# Reading a nanobody's interface with ParA

The starting design is a 124-residue nanobody set against helices and a neighbouring loop of ParA, a chromosome partitioning protein from Alcaligenaceae. All structures and binding effects here are computed, and none has been checked by experiment.

Target sequence: MEMKILAVAQGKGGVGKTTTAVNTSFEAAEAGARVLVVDLDSGDLSKTMARFKLEIAASALFLDSPPVVPTHESSISLIAADQLLANLIYMPLETALRNFRVNLSAFAEKGYDLCVIDTAPGVSIALAAALHAADAVISPVEMEEYSIEGIKKMMRVILNARQRNPKLQFLGLLPSMVDRRNPRQVRHLAEVRAAHEKLLAPVTIGLRTSVAEAQSIGEPVWKSKKTTARAAGAEMRALGQYIRTKMGVKA

Starting nanobody: DVQLVESGGGLVQPGGSLRLSCAYSGSTSSINALDWYRQAPGKERELVAGILISRGGYADSTNYADSVKGRFTISRDSAKNTVYLQMNSLKPEDTAVYYCNAVTFRIPNFNNYWGQGTQVTVSS

In silico complex, binder last:
């Protein structure tokens, strides 16, 4: 079976990207997938998932000399972010894209079913490399930070990436951290649905303290015993099932 | 399905202007992007200009390749189902076959529809 690669991309920094990557990885692992997680951002995901860390740093995926892929028995493996990722701005774009795709494909041969890439925010070499390698991209959108222009910018980034990677699919805009008690955010969600219904994933992720709390201890939200975590857990499991179904990830 | 027909190409002197038109038909309500590409002999097809369509009364978004910014303008007339490329200050390096492209999107798939192309030749 071929490893499927998911990029999680958000135009502006926020917790929706990391939340999506973490909980998607746990859901897939519980469904029986072997999951590789790649942190190309600031390291927040790497702290959350530190117990799964491999001895390979994320910057190594961009080198001409591919890393030796370790044998790993855990259902989740992490390629953690490192400080050398800051040096990507000095790398020729074509070299970075090629090296990342090639080095990541070496992990596919080791029996991984799903790779989840937590990308850097904004337009960057890391985002371009993730989209170049990916089979699909999902884009969290936080209603507090929502704008029509931000959505358009992300869509153009995805369409541009498809010129080099025509197989790239889009799993949709994912309304995230929605506070249903906040009338402004409820209105923003309604506006996004009116303007961009066809771009929206069929799942919405609510604002819930139980999600942040679960992430602080490195656990999926549905493992929390709090009553408020039950709704969050159901949402996150629905998201993971949606992703796996659309991408054809074998469990 | 979307059908696209380009027109307006031709021979023009350097510094001249042309306006390309692309009439689109079929499942037009599903179109998310309308783009102009070009392909010069021996080169790969490249994006020249694009429109991302917005719904709900919001303005469309446009983008341009660096090589044509300030010289080319993309626009759309939704009542006529037509996208235009106004090309000013033409240079010999703009010589290419120009293609209209429509992108439709239904999660998770994009579909691309292409016209047959129209030749633009900039020569003294």
């Amino acid at each position: 079976m071929e490893m499927k690669i998911l990029a999680v991309a958000q135009g502006k920094g926020g917790v929706g990207k990391t939340t999506t990557a973490v909980n998607t990885s746990f859901e897939a692992a519980e469904a029986g997938a072997r999951v590789l997680v790649v942190d190309l951002d600031s390291g927040d995901l790497s702290k959350t998932m530190a117990r799964f860390k491999l001895e390979i740093a994320a910057s190594a995926l961009f080198l001409d000399s591919p890393p030796v892929v370790p044998t790993h028995e855990s259902s989740i493996s992490l390629i953690a972010a490192d400080q050398l990722l800051a040096n990507l701005i000095y790398m020729p774009l074509e070299t970075a894209l090629r090296n990342f795709r090639v080095n990541l494909s070496a992990f596919a041969e080791k029996g991984y079913d799903l790779c989840v890439i937590d990308t850097a925010p904004g337009v960057s070499i890391a985002l371009a490399a993730a989209l170049h390698a990916a089979d699909a991209v999902i884009s969290p959108v936080e209603m507090e930070e929502y704008s029509i222009e931000g959505i358009k910018k992300m869509m153009r980034v995805i369409l541009n990436a498809r010129q080099r990677n025509p197989k790239l699919q889009f799993l949709g805009l994912l309304p995230s951290m929605v506070d249903r008690r906040n009338p402004r955010q409820v209105r923003h969600l309604a506006e996004v649905r009116a303007a961009h219904e066809k771009l929206l994933a069929p799942v919405t992720i609510g604002l819930r303290t139980s999600v942040a709390e679960a992430q602080s201890i490195g656990e999926p939200v549905w493992k929390s015993k709090k009553t408020t975590a039950r709704a969050a857990g159901a949402e996150m499991r629905a998201l993971g099932q949606y992703i796996r179904t659309k991408m054809g990830v074998k469990a | 399905d979307v059908q696209l027909v380009e027109s307006g190409g031709g021979l023009v002197q350097p510094g001249g202007s042309l306006r390309l038109s692309c009439a689109y038909s079929g499942s037009t309500s599903s179109i998310n992007a309308l783009d102009w590409y070009r392909q010069a002999p021996g080169k790969e097809r490249e994006l020249v200009a694009g429109i991302l369509i917005s719904r709900g009364g919001y303005a469309d978004s446009t983008n341009y390749a660096d090589s044509v910014k300030g010289r080319f303008t993309i626009s759309r007339d939704s009542a006529k189902n037509t996208v235009y490329l106004q090309m000013n200050s033409l240079k010999p390096e703009d010589t290419a076959v120009y293609y209209c492209n429509a992108v439709t999107f239904r999660i998770p798939n994009f579909n691309n529809y292409w016209g047959q192309g129209t030749q633009v030749t900039v020569s003294s």

Numbering runs sequentially along each chain, not by an antibody scheme, so residues numbered 148 and above are always the target's. In CDR3, F105, I107 and F110 cover a largely hydrophobic target patch that includes M155, L159, F170, L171 and L199. CDR2 lies against target K152, while D35 in CDR1 forms a salt bridge with target R156.

Each round is compared with the reference, the best design so far.

## 1. What does L52V+I107P+P108G do?

L52 packs against target K152 and R156, and I107 against L171. P108 touches Q169 and K246 and shares a backbone hydrogen bond with F170.

The variant ranks lower and is dropped. V52 keeps both partners and P107 adds G172, but G108 retains only the backbone bond, and N109 loses its hydrogen bond to Q169. Moving the proline may reshape CDR3, though no single substitution can be blamed.

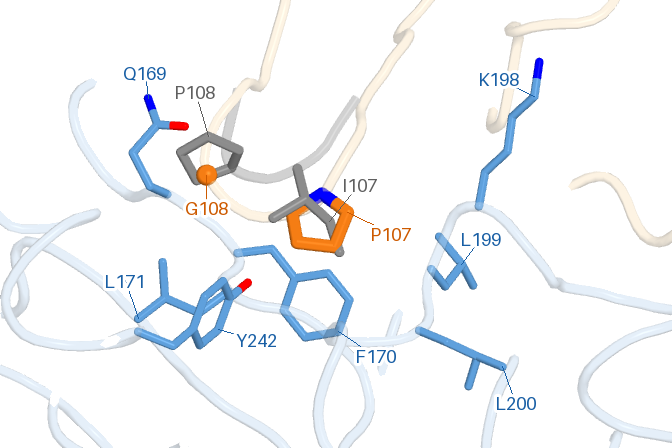
I107P+P108G near target Q169, F170 and L171, with old side chains gray, new ones orange and target residues blue. The close-ups each come from a single predicted structure, whose polar contacts are dashed; only those that persist from model to model count as bonds in the text.

## 2. How does CDR2 take S54N?

S54 hydrogen-bonds to target K152. Predicted affinity decreases sharply, so serine stays. Asparagine rests against the lysine without making that bond, which suggests the site suits a short hydroxyl better than a longer amide.

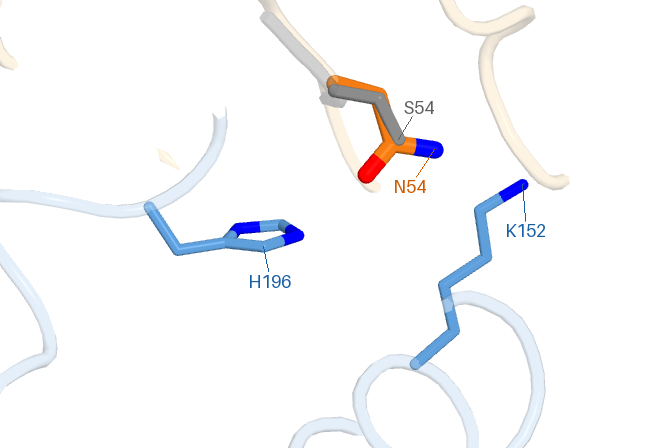
S54N beside target K152 and H196.

## 3. What happens with P108G alone?

P108 lies against target Q169 and K246, its backbone bonded to F170. This substitution is predicted to weaken binding greatly and is not kept.

The backbone bond survives, but the ring's packing disappears, as do the N109 bond to Q169 and the F110 contact with M155. Despite some new packing elsewhere, glycine probably leaves this version of the loop too loose.

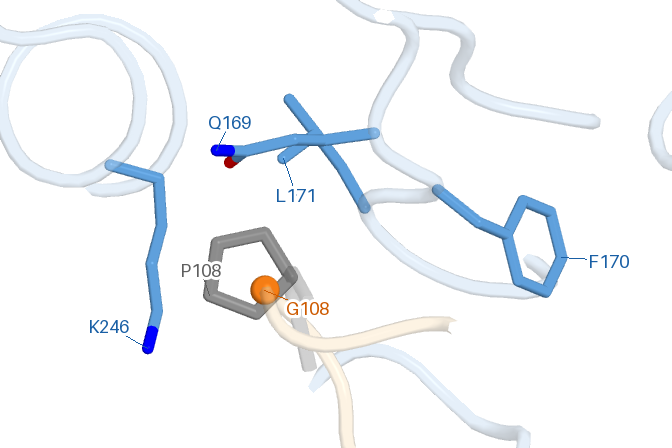
P108G beside target Q169, F170, L171 and K246.

## 4. Does N32F+R55D+V103I shift the balance?

N32 only grazes target L199, and V103 grazes L159. R55 sits near the similarly charged K198.

The ranking is essentially unchanged, and the reference stands. F32 packs against M155 and L159, I103 meets L159, and D55 removes the like-charge pairing and forms a backbone hydrogen bond with A195. The contacts do not explain why this brings no gain.

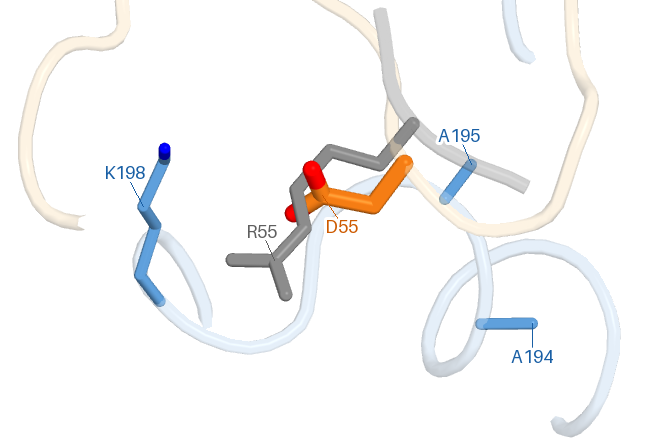
R55D near target A194, A195 and K198.

## 5. What about T28I+T104I+P108G?

Neither threonine has a steady target contact, while P108 still touches Q169 and K246 and bonds to F170. The combination ranks higher and becomes the reference.

Neither isoleucine engages the target, and G108 keeps just its backbone bond. Nearby, however, V103 gains packing with L159, F105 with M155 and I107 with G172, while Y58, S61 and N63 each lose a contact. Since P108G alone fared badly, one or both isoleucines evidently change its context, perhaps by influencing loop shape.

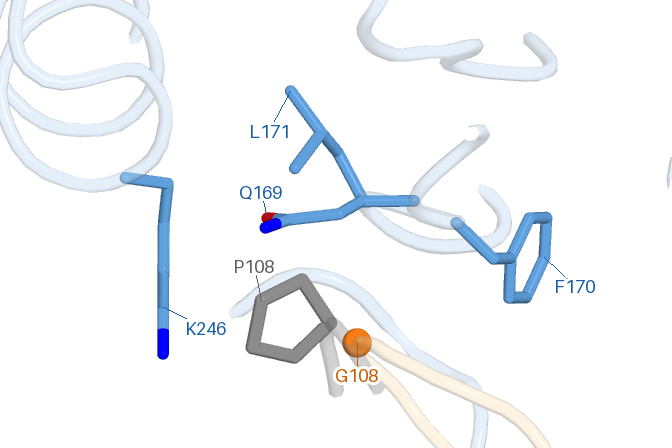
P108G with target Q169, F170, L171 and K246.

## 6. How does D35Y+I107V+F110Y fare?

D35 pairs with target R156, and I107 covers L171, G172 and L199. F110 sits among M155, I158, L159, R162 and F170.

The variant ranks far lower and is discarded. Its placement on the target is too uncertain to read contacts from. Removing a charge, shortening a hydrophobic side chain or adding a hydroxyl to the patch could each contribute.

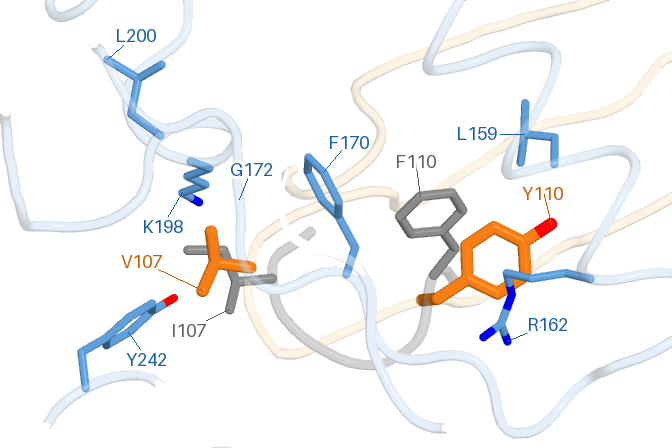
I107V+F110Y near target L159, R162, F170 and G172.

## 7. Does shape matter in L52I?

L52 packs against target K152 and R156. The substitution is predicted to strengthen binding and joins the reference.

I52 keeps K152 and trades R156 for M155. Around it, S54 switches its hydrogen bond from K152 to H196, R55 settles against A195 and S61 regains K152, although F110 loses M155. The two isomers are the same size, so branching nearer the backbone plausibly seats CDR2 better.

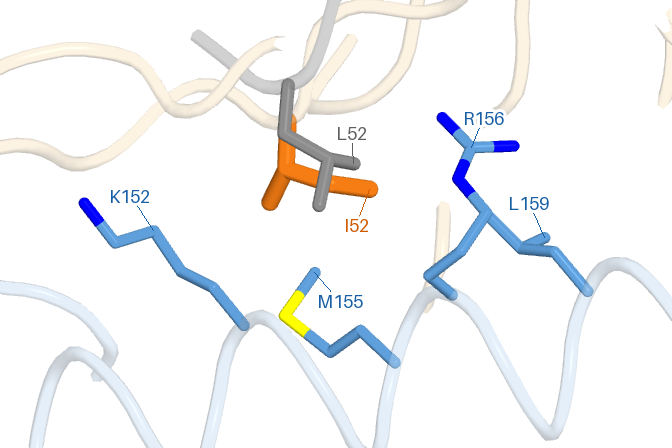
L52I among target K152, M155, R156 and L159.

## 8. What follows from F105L?

F105 reaches target M155, I158, L159, F170 and L199. With leucine, predicted affinity decreases steeply, and the reference is retained. L105 holds on to M155, F170 and L199 but misses I158 and L159. It is hydrophobic, yet apparently lacks the ring's breadth.

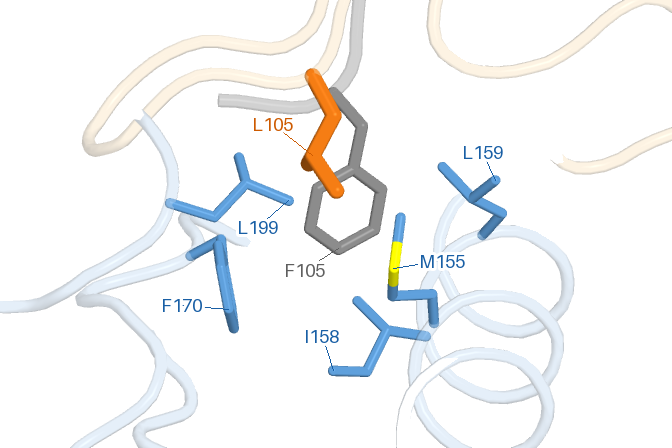
F105L among target M155, I158, L159, F170 and L199.

## 9. And from F105Y?

The starting point is the same phenylalanine in the same hydrophobic patch. Tyrosine also ranks far lower and is set aside.

Y105 keeps only M155 and L199, and CDR2 loses contacts with M155, A195 and H196. The hydroxyl likely has no comfortable place here. Together, the two variants suggest that the site wants a ring that is both broad and nonpolar.

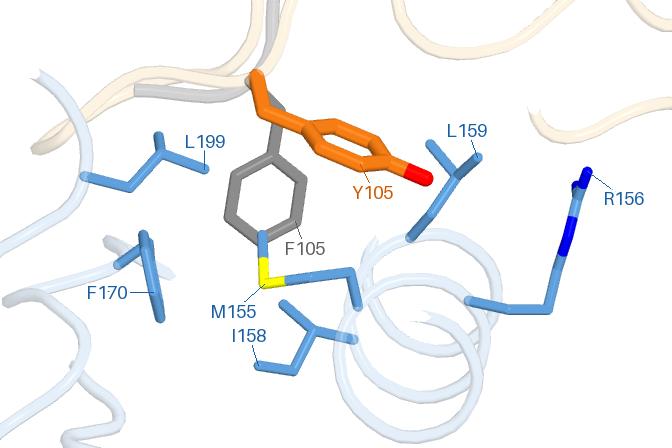
F105Y near target M155, I158, L159, F170 and L199.

## 10. What does N32L change?

In this reference, N32 just brushes target M155. Predicted affinity holds about level, so asparagine remains.

L32 packs against L159, and N109 and F110 pick up Q169. Meanwhile V103 loses L159, I52 loses M155 and Y37 loses packing with Q163. The leucine seems to redistribute contact more than add it.

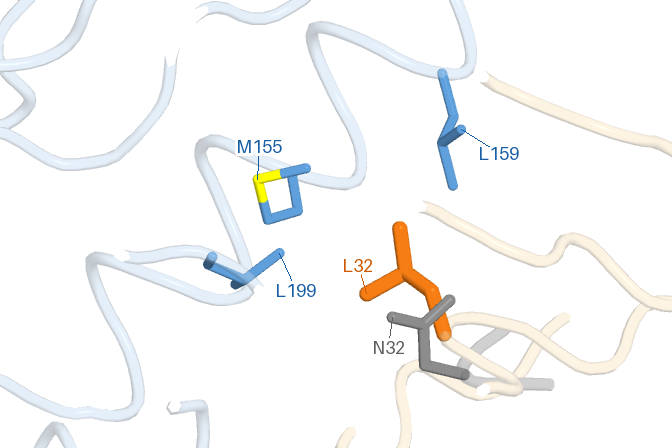
N32L near target M155, L159 and L199.

## 11. Where does S54Y+I107P+F110E land?

S54 now bonds to target H196. I107 lies on L171, G172 and L199, and F110 on I158, L159, R162 and F170.

The trio is predicted to weaken binding severely and is abandoned. No reliable binding arrangement emerges. Bulk at a small polar site, a constrained backbone and a charge on hydrophobic surface are all plausible causes, and this round cannot separate them.

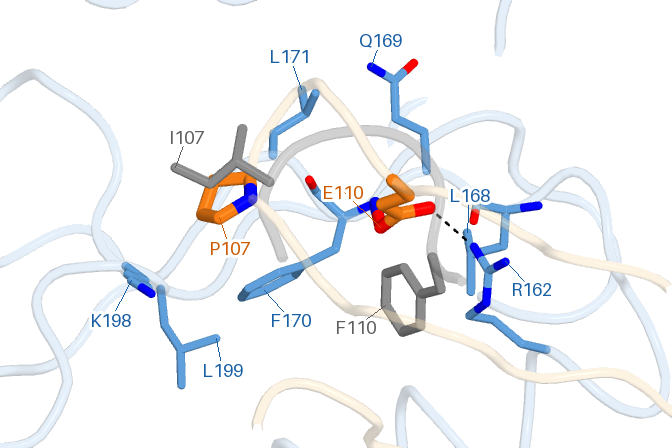
I107P+F110E near target R162, F170, L171 and L199.

## 12. What comes of D35R+Y58R+I107L?

D35 holds the salt bridge to target R156, Y58 packs against I148, E191 and A195, and I107 covers L171, G172 and L199.

This design ranks far below the reference and goes no further. The model cannot place it confidently. An arginine facing R156 would be expected to repel it, but the other substitutions may matter too.

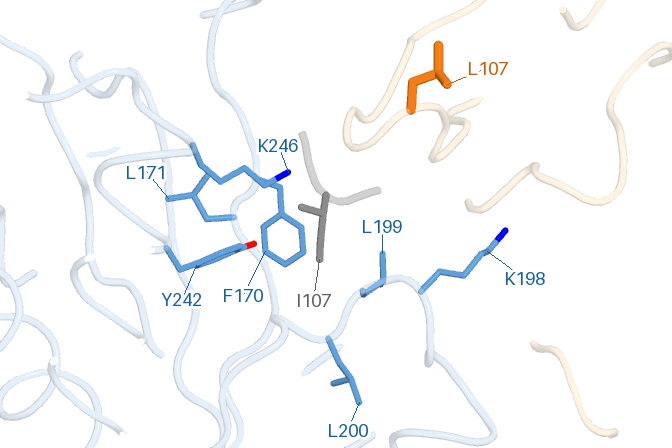
I107L, with the variant laid onto the earlier design's pose, near target L171, L199 and Y242.

## 13. How does R55I play out?

R55 packs against target A195 and shares a backbone hydrogen bond with it. Predicted affinity decreases markedly, and arginine is kept.

I55 loses that bond and hardly reaches A195, while S54 swings from H196 back to K152. Aspartate made the backbone bond in round 4, so positive charge may matter less than a loop shape that the branched, nonpolar isoleucine disfavors.

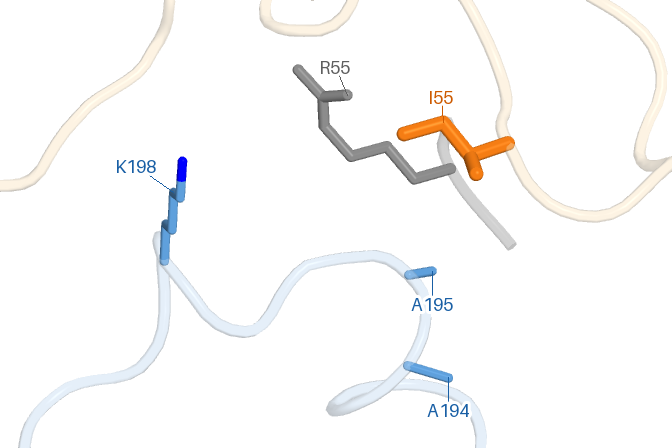
R55I beside target A194, A195 and K198.

## 14. What does D35Y do by itself?

The carboxylate of D35 pairs with target R156. The variant ranks far lower and is rejected, again without a trustworthy pose.

Tyrosine is bulkier and cannot form the salt bridge, which probably helps anchor the nanobody. This substitution could be enough to explain round 6, though it does not clear the other two made there.

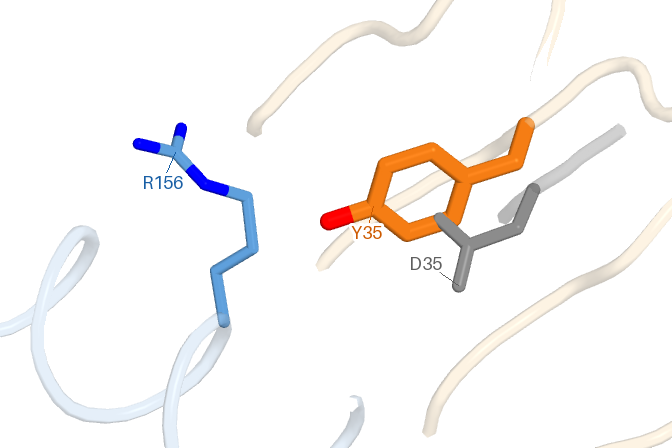
D35Y with target R156.

## 15. What is the effect of A33Y?

A33 makes only glancing contact with target L159. The substitution is predicted to weaken binding substantially, so alanine stays.

Y33 packs against K152, M155 and H196 and hydrogen-bonds to H196. But three existing hydrogen bonds vanish: Y37 to Q163, S54 to H196 and N63 to R156. Binder R106 also ends up near the positive K198. The ring appears to make room by displacing the nanobody.

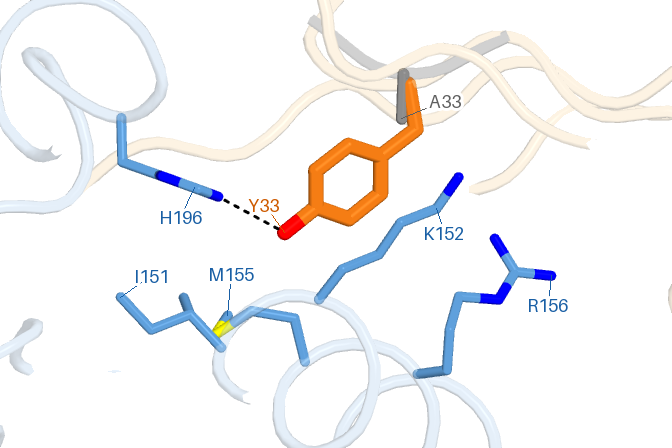
A33Y, with the old binder laid onto the new pose, near target K152, M155 and H196.

## 16. How is I107E received?

I107 rests on target L171, G172 and L199. Glutamate ranks far lower and is not adopted.

E107 gives up that packing and merely skims K246, while F105 loses M155, I158 and L159. A charge on this nonpolar surface probably pulls the neighbouring part of CDR3 out of place.

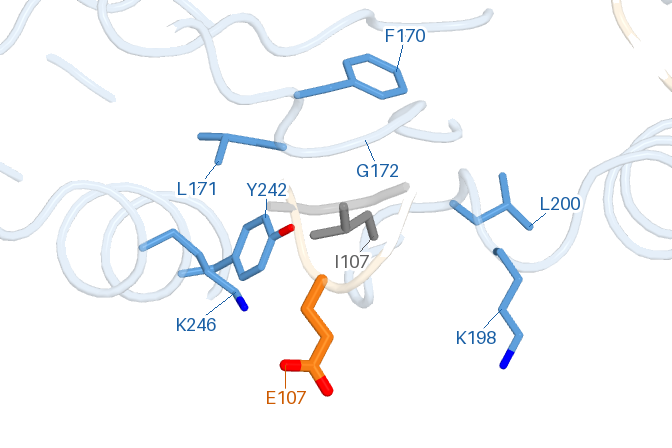
I107E near target L171, G172, K198 and K246.

## What ParA wants from a binder

The best design is the round 7 reference, carrying T28I+L52I+T104I+P108G. It ranks far higher than the start, and its interface is predicted with confidence.

Final nanobody: DVQLVESGGGLVQPGGSLRLSCAYSGSISSINALDWYRQAPGKERELVAGIIISRGGYADSTNYADSVKGRFTISRDSAKNTVYLQMNSLKPEDTAVYYCNAVIFRIGNFNNYWGQGTQVTVSS

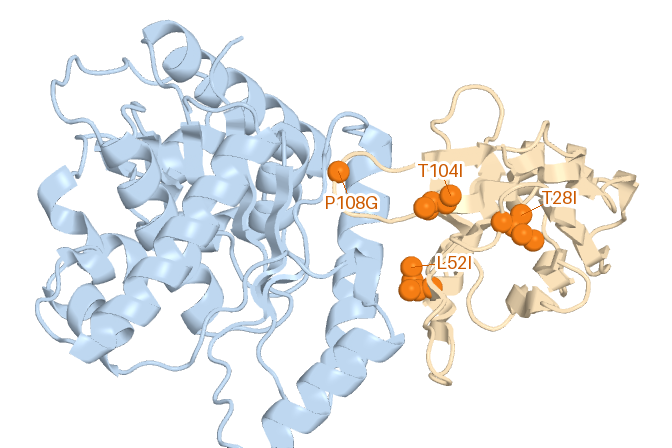
The final complex, with the target pale blue, the binder pale orange and side chains that differ from the start as orange spheres.

The predictions favor a hydrophobic CDR3: phenylalanine at 105 spanning target M155 to L199, and isoleucine at 107 over L171. F110 completes that cover, though it was never changed alone. G108 bonds to the F170 backbone, but is favored only alongside the isoleucines at 28 and 104.

Elsewhere, they favor aspartate at 35 facing R156, isoleucine at 52 against K152 and M155, a small serine at 54 reaching H196, and a residue at 55 that preserves the backbone bond to A195.

They argue against bulk at 33, losing the acid at 35, a smaller or more polar side chain at 105, and negative charge at 107. Extra hydrophobic contact at 32 brings no clear predicted gain, and new contacts are a poor bargain when they displace the ones already there.